Mutating a nanobody against a Chloroflexota cupin domain-containing protein

Target sequence: MEPIFLTDWRQFVVFSIEGPHPKVLIETDTLKSVIVGLESGQQIPPHPAPTAVYHFLDGSGWMIVDEKRFPVQAGTTIVVPQGVQRGVEAKSKLSFLGTHSGEKTSEDQQL

Starting nanobody, numbered sequentially along the chain: EVQLVESGGGVVQPGGSLRLSCVASRITFRDSNMAWYRQTPGNQRDWLATINQFGWKFYADSVKGRFTVSRDNAKNTVYLQMNSLRPEDTALYYCRDRDNDYWGQGTLVTVSS

Predicted complex (target, then binder):
Amino acid sequence: MEPIFLTDWRQFVVFSIEGPHPKVLIETDTLKSVIVGLESGQQIPPHPAPTAVYHFLDGSGWMIVDEKRFPVQAGTTIVVPQGVQRGVEAKSKLSFLGTHSGEKTSEDQQL
Amino acid sequence: EVQLVESGGGVVQPGGSLRLSCVASRITFRDSNMAWYRQTPGNQRDWLATINQFGWKFYADSVKGRFTVSRDNAKNTVYLQMNSLRPEDTALYYCRDRDNDYWGQGTLVTVSS
């Protein structure tokens, strides 16, 4: 596998009114990492997933962890343990880098 | 190259239900970002629903509550369950791979008595 080299994440992220379109940086048996863009008002509904790190690149909104809402903005980092429900709600256009272990037990339960 | 084949269209009475299928080949389907559209003659394709590689589901306002998108990665298949069908839902229905911009041939749904 060749190195993946992004000088500017802004050239990689996709925003779409047809729903978020995650852009995969890497997906292996041991590691998955994506850049996600959400239009204002879009949501990622709460769902379980592997332990993941979320780093917010730009914009503002909320991270929903179980039933709690945490404000997020550019520079916010949150780690959500495996199995804990997590979702995202965009107030403005919102971008984040999400990374988790490559293991999954369900095809619909990542990030 | 990707091939997408829609099926499950047909003629149904108003208030009825249909389940459309889209079978994908030659891709790693679990990584695919899939969507459904419909088109009537002389009009552009209208987006209906999206299910991405993470199972996140999104719907156009016109179909929320009536249509449900789902996927079965073991069968390389995405589904559109259409309930409470109306004559206005009569159209050619397409699935699309949004990452590679591939489209299927479409399956016709006709809602009439």

All structures and binding outcomes here are computed predictions, with no measured affinities behind them.

1. The first candidate carries D31→S and K57→T. Binder D31, in CDR1, lies near the like charge of target E27, while K57, in CDR2, has no lasting contact. In simulations of the complex, this variant binds about as favorably as the starting design, which remains the current lead. S31 only grazes E27, and T57 stays out of contact. Removing a repulsion might be expected to help, but this one may be too mild to matter.

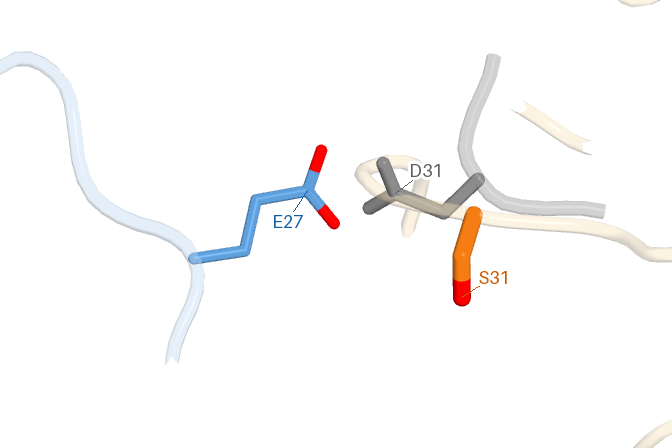
D31→S beside target E27, with the old side chain in gray, the new one in orange and target residues in blue. Here and below, any dashes link polar atoms that lie close in one sampled model; the text goes by what most predictions agree on, which may be fewer bonds.

2. Next come Q53→R and F54→L, both in CDR2. Q53 brushes target P22 and V24, and F54 rests against target P22, V34, Q110 and L111. With these mutations, the binder is predicted to grip the target less well, and the lead stands. The model finds no reliable placement, so there are no new contacts to read. Leucine may cover less surface than the ring, or arginine may be unwelcome near target K32.

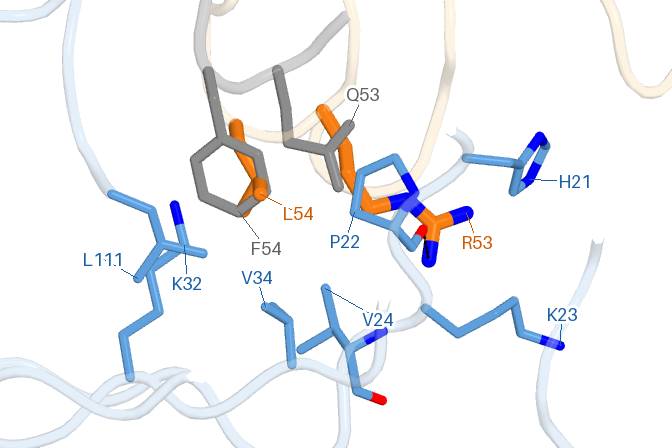
F54→L and Q53→R among target residues including P22, V24, K32 and V34.

3. This candidate pairs T50→D in CDR2 with D99→E in CDR3. T50 hydrogen-bonds to the backbone of target E18, while D99 hydrogen-bonds to target H21 and lies against it. With both in place, predicted binding falls, and neither is kept. The pose is uncertain. D50 would bring a negative charge close to E18, a plausible cost, though the longer E99 could also misalign the bond to H21.

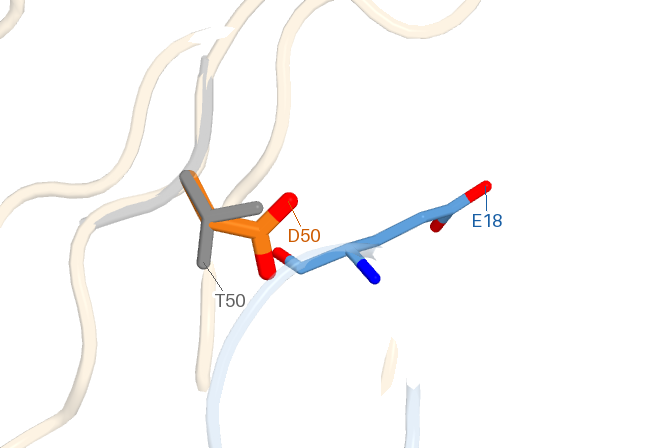
T50→D near target E18, with the variant laid onto the lead's pose.

4. The mutations are Q53→A and F58→M in CDR2. Q53 is only lightly engaged with target P22 and V24, whereas F58 lies on target G19 and P20. Adding them should make binding weaker, so the lead is unchanged. No dependable complex emerges. Glycine and proline offer a good resting place for a flat ring, which flexible methionine may imitate poorly, but the alanine could contribute too.

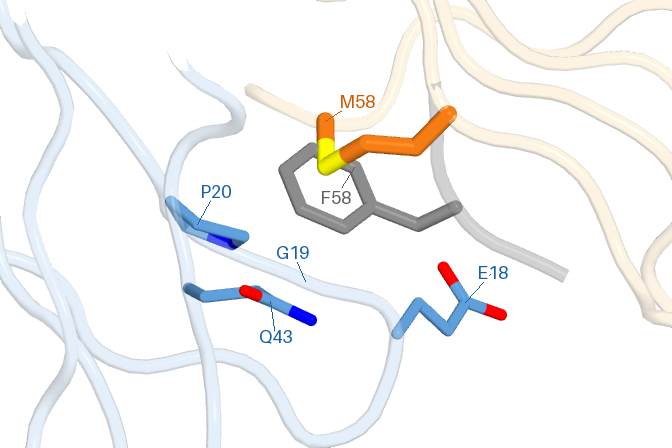
F58→M beside target E18, G19, P20 and Q43.

5. Here N33→S in CDR1 accompanies R96→H in CDR3. N33 sits against target H21, and R96 forms a salt bridge with target E18. The pair is predicted to be detrimental to binding and is dropped. The binder cannot be placed with confidence. Histidine is shorter than arginine and usually neutral, so loss of the salt bridge is the likelier cause.

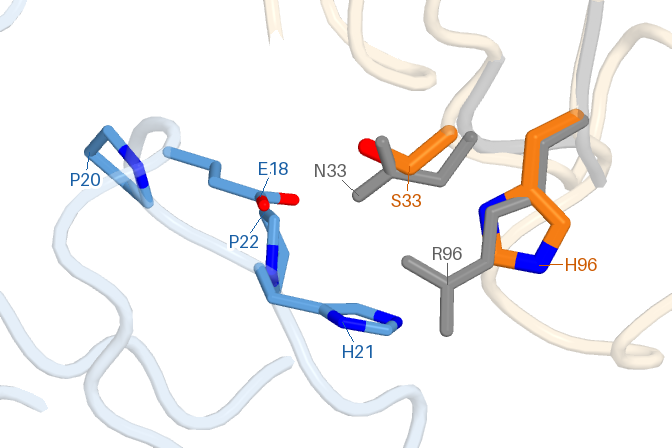
N33→S and R96→H near target E18, P20, H21 and P22, overlaid on the lead's pose.

6. This candidate combines N33→V, N52→I and F58→Y. N33 contacts target H21, N52 in CDR2 skims target P20 and P22, and F58 covers target G19 and P20. In the model, the combination strongly favors binding, and it becomes the current lead. V33 retains the H21 contact, I52 settles on P22, and Y58 keeps the ring's packing while adding a hydrogen bond to the backbone of target Q43. Elsewhere, binder W56 gains target P45 but loses P22 and its bond to L111, and F54 leaves Q110. Binder R98 now leans on E18, and D99 forms a salt bridge with target K23. A nonpolar partner for proline and an added hydroxyl both make chemical sense, but the credit belongs to the group.

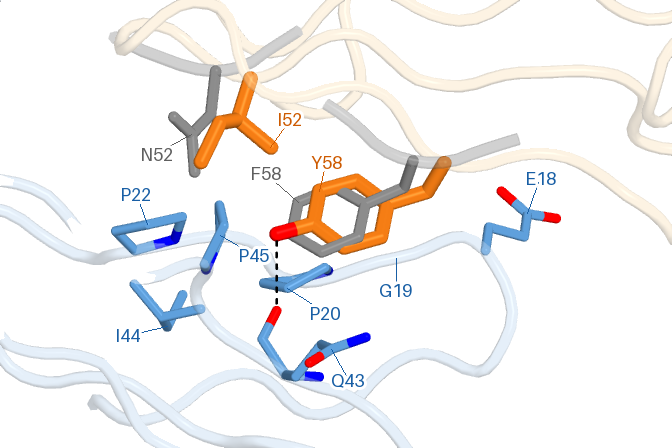
F58→Y and N52→I with target G19, P20, P22 and Q43 among the surrounding residues.

7. The mutations are Q53→A and Y58→W. In the current lead, Q53 lies against target P22 and hydrogen-bonds to its backbone, while Y58 contacts target G19, P20 and Q43. In simulations, the variant binds far less favorably, and it is set aside. Its placement is unreliable. Alanine cannot make the side-chain bond to P22, and tryptophan, though aromatic, is wider than tyrosine and lacks its hydroxyl.

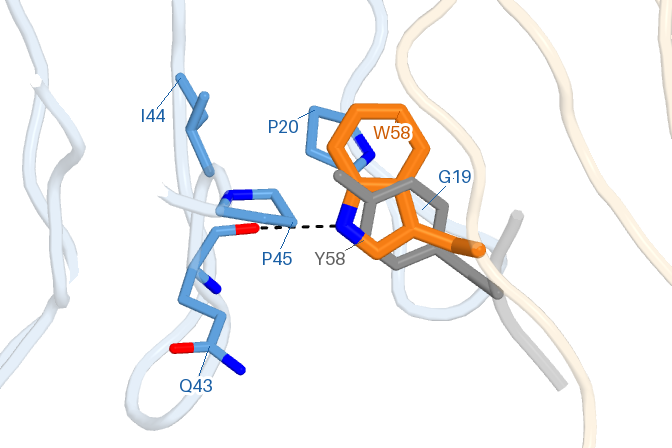
Y58→W next to target G19, P20, Q43, I44 and P45.

8. Now F54→L is joined by Y58→S. F54 currently rests on target P22 and K32, and Y58 spans target G19 and P20 to reach Q43. The modelled grip is much worse, so the lead stays. No convincing pose is found. Both mutations remove rings, probably leaving gaps, and the serine hydroxyl sits too near the binder's backbone to stand in for that of tyrosine.

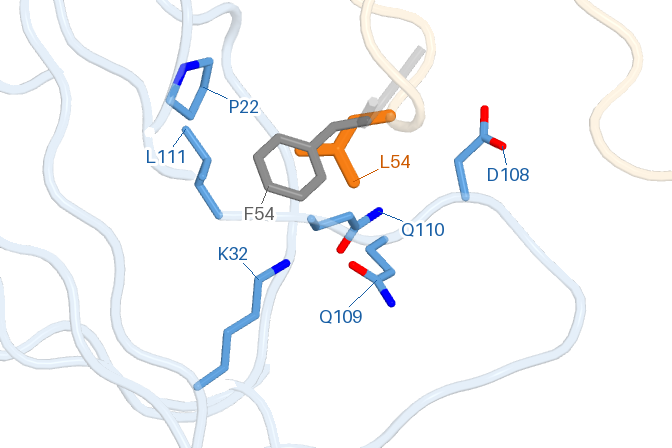
F54→L near target P22, K32, Q110 and L111, superimposed on the lead's pose.

9. This candidate has I52→L and Y58→H. I52 contacts target P22, and Y58 lies over target G19 and P20 while bonding to Q43. With these in place, computed binding falls sharply, and both are discarded. The model does not settle on a complex. Leucine branches at a different point from isoleucine, and histidine is shorter and more polar than tyrosine, so either could spoil a close fit.

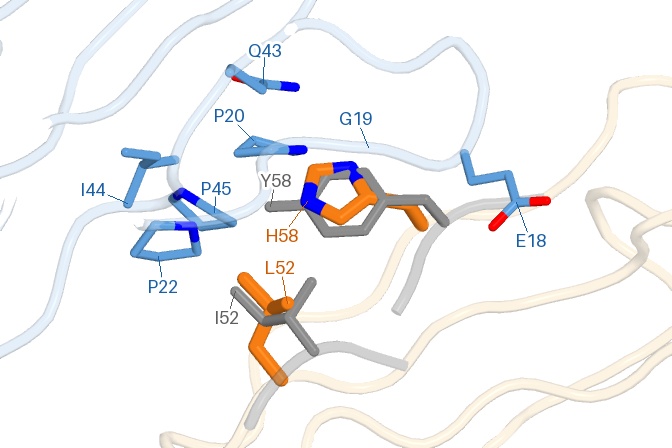
Y58→H and I52→L around target G19, P20, P22 and Q43.

10. The mutations are V33→T, I52→N and Y58→F, at positions touching target H21, P22 and the G19, P20 and Q43 patch, respectively. They should make binding much weaker, and the lead is retained. The pose is again doubtful. Two of these mutations restore starting residues, supporting the inference that I52, Y58 or both matter, although T33 prevents a clean comparison.

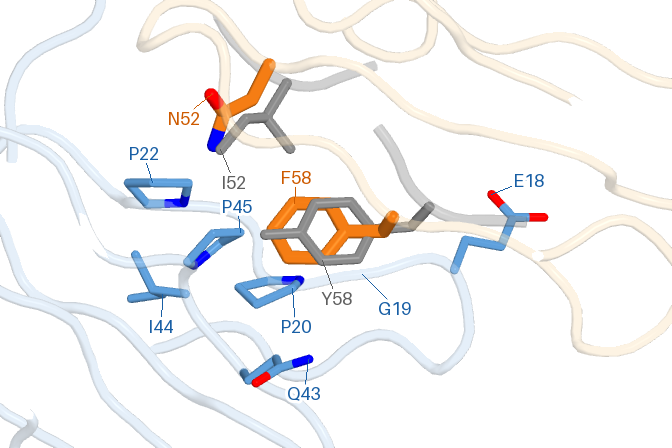
Y58→F and I52→N in the region of target G19, P20, P22 and Q43.

11. Next are G55→Y and Y58→R in CDR2. G55 has no persistent target contact, while Y58 engages target G19, P20 and Q43. The pair is predicted to be highly detrimental to binding and is not carried forward. No trustworthy placement results. Arginine replaces a rigid ring with a flexible, charged chain. Glycine may also permit a backbone turn that tyrosine would strain, so a residue without contacts is not necessarily free to change.

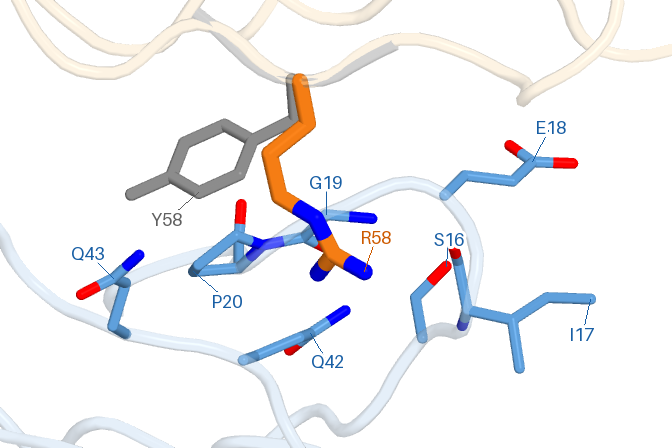
Y58→R beside target E18, G19, P20 and Q43, shown on the lead's pose.

12. This candidate carries Q53→M and F54→Y. Q53 contacts target P22, including a hydrogen bond to its backbone, and F54 lies against target P22 and K32. In the model, these mutations strongly favor binding, making this the current lead. M53 gives up the hydrogen bond but packs against target P22, K32 and V34. Y54 hydrogen-bonds to target K32 and H100 and touches Q110. Binder R30 and D31 gain salt bridges to target E27 and K32, respectively, and binder W47 bonds to the E18 backbone. The D99 bridge to K23 and the R98 packing on E18 disappear. Methionine plausibly fills a nonpolar patch while tyrosine finds polar partners beside it, though their contributions are not separated.

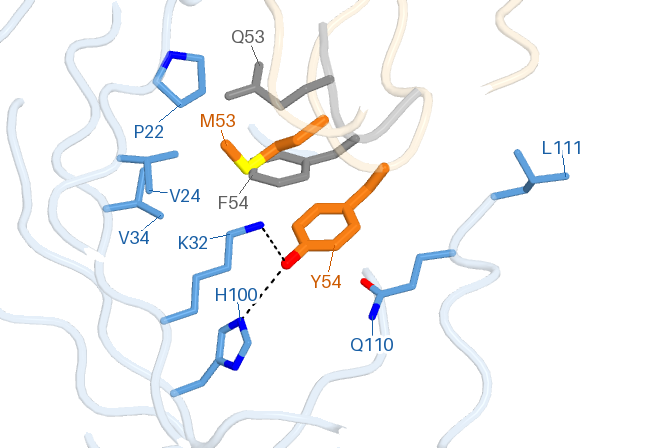
F54→Y and Q53→M with target P22, K32, V34, H100 and Q110.

13. The mutations are I52→W and D99→T. I52 now sits against both target P20 and P22, and D99 hydrogen-bonds to target H21. In simulations, the variant binds far less favorably, leaving the lead in place. Its position on the target is unresolved. Tryptophan may be too bulky for the space by the prolines, and threonine may not reproduce the carboxylate's bond to H21.

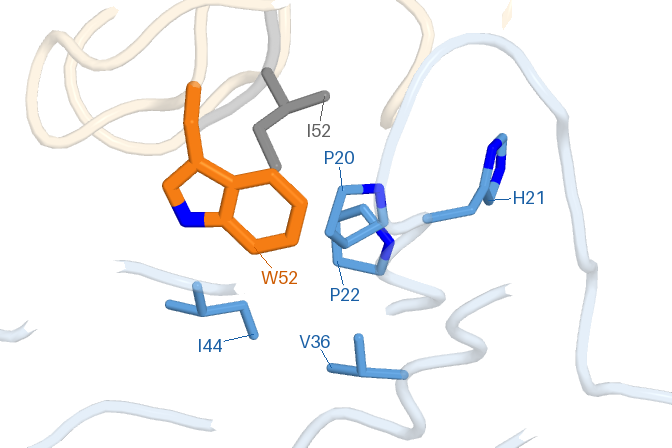
I52→W among target P20, H21, P22, V36 and I44.

14. Here T50→D is paired with R98→S in CDR3. T50 bonds to the backbone of target E18. R98 hydrogen-bonds to target S16 and the backbones of E18 and G19, and lies against H21. The predicted grip is far worse, and the pair is rejected. There is no credible pose. Serine is too short to span the arginine's partners, and the two mutations together make the binder more negative beside acidic E18.

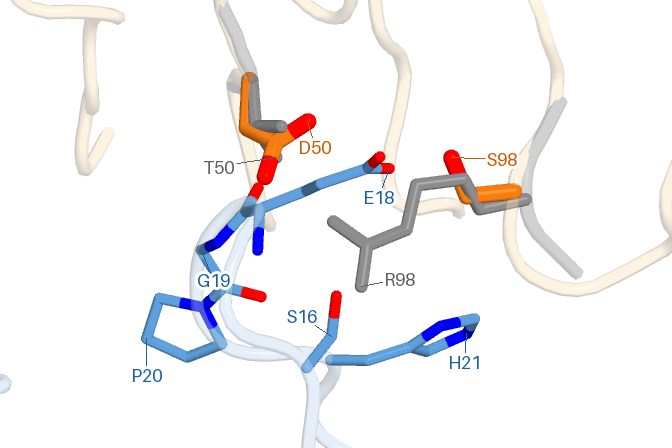
R98→S and T50→D along target S16 and E18 through H21, laid onto the lead's pose.

15. This candidate combines R30→P, Y54→L and Y58→S. R30 forms a salt bridge with target E27, Y54 bonds to target K32 and H100, and Y58 contacts target G19, P20 and Q43. With all three in place, predicted binding drops steeply, so the lead holds. The complex is poorly defined. A charge and two aromatic rings vanish together, and proline may constrain CDR1, leaving no single mutation to blame.

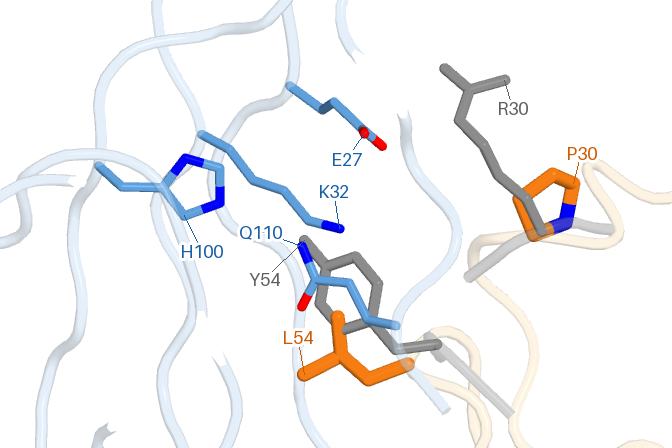
Y54→L and R30→P near target E27, K32, H100 and Q110, overlaid on the lead's pose.

16. The mutations are T50→K, Y58→L and R98→N. T50 bonds to the target's E18 backbone, Y58 covers G19 and P20 and bonds to Q43, and R98 reaches from S16 to H21. The set should make binding far weaker, and none of it is kept. The model gives no secure placement. Lysine might seem a good partner for E18, but it may not fit where threonine does, and any benefit could be masked by losing Y58 and R98.

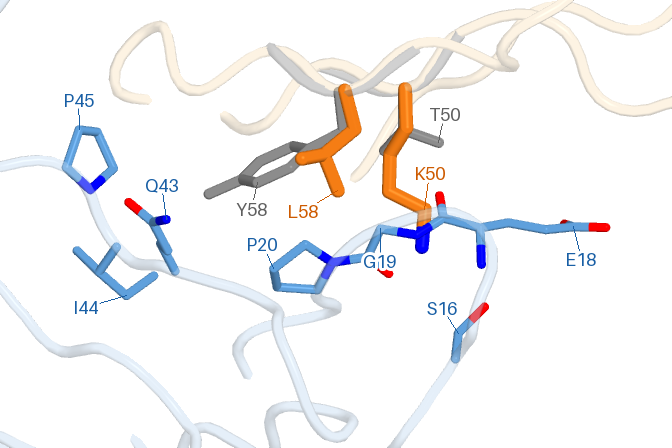
Y58→L and T50→K near target E18, G19, P20 and Q43, superimposed on the lead's pose.

17. Now T50→I accompanies R98→S. Both original residues hydrogen-bond to the backbone of target E18, and R98 also engages S16, G19 and H21. The pair is predicted to be very detrimental to binding, and the lead is unchanged. No reliable pose appears. Isoleucine adds no negative charge, so repulsion cannot explain every loss involving position 50. Removing the threonine hydroxyl, the arginine or both is a more consistent explanation.

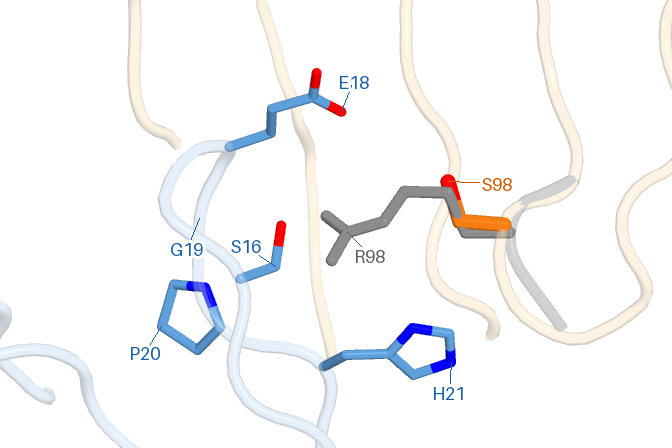
R98→S by target S16 and E18 through H21, shown on the lead's pose.

18. This candidate has T28→N and V33→S in CDR1. T28 makes no sustained contact, and V33 rests against target H21. In the model, the mutations favor binding, and the candidate becomes the current lead. N28 just reaches target E27, and S33 preserves the H21 contact. Binder R98 exchanges its bond to the E18 backbone for one to the P20 backbone, while M53 loses touch with K32. These small shifts do not clearly explain the gain. The tolerance of S33 does point toward R96→H as the problem in candidate 5, although the surrounding sequence differs.

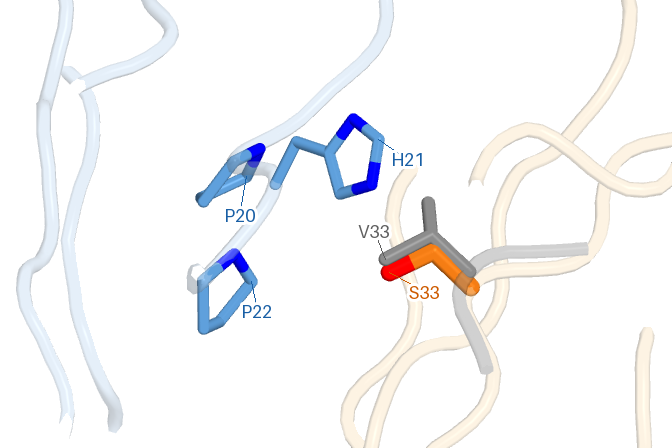
V33→S beside target P20, H21 and P22.

Candidate 18 is the best design overall, with a confidently modelled interface and far better predicted binding than the start. It carries T28→N, N33→S, N52→I, Q53→M, F54→Y and F58→Y.

Final sequence: EVQLVESGGGVVQPGGSLRLSCVASRINFRDSSMAWYRQTPGNQRDWLATIIMYGWKYYADSVKGRFTVSRDNAKNTVYLQMNSLRPEDTALYYCRDRDNDYWGQGTLVTVSS

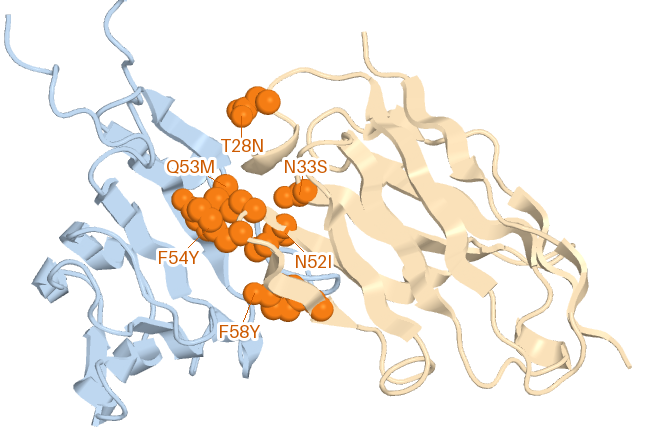
The whole final complex, with the target in pale blue, the binder in pale orange and side chains that differ from the start as orange spheres.

The predictions favor a binder that surrounds the target loop from S16 to P22. Target E18 takes a salt bridge from binder R96 and hydrogen bonds from Y37, W47 and T50. The long side chain of binder R98 bonds to S16 and the loop backbone, while D99 bonds to H21. Binder position 33, also against H21, accommodates serine or valine.

In CDR2, the models favor moderately sized nonpolar side chains beside aromatic ones: I52 on target P20 and P22, M53 on P22 and V34, and W56 on I44, P45 and H47. Tyrosine appears to suit both 54 and 58 because it can pack and hydrogen-bond at once, Y54 with target K32, H100 and E103, and Y58 with G19, P20 and the Q43 backbone. In CDR1, R30 and D31 complement the charges of target E27 and K32.

The predictions argue against replacing either tyrosine, shortening R96 or R98, giving up T50 or D99, and putting bulky rings at 52 or 55. Because these mutations were all made in combination, each warning is an inference about the position.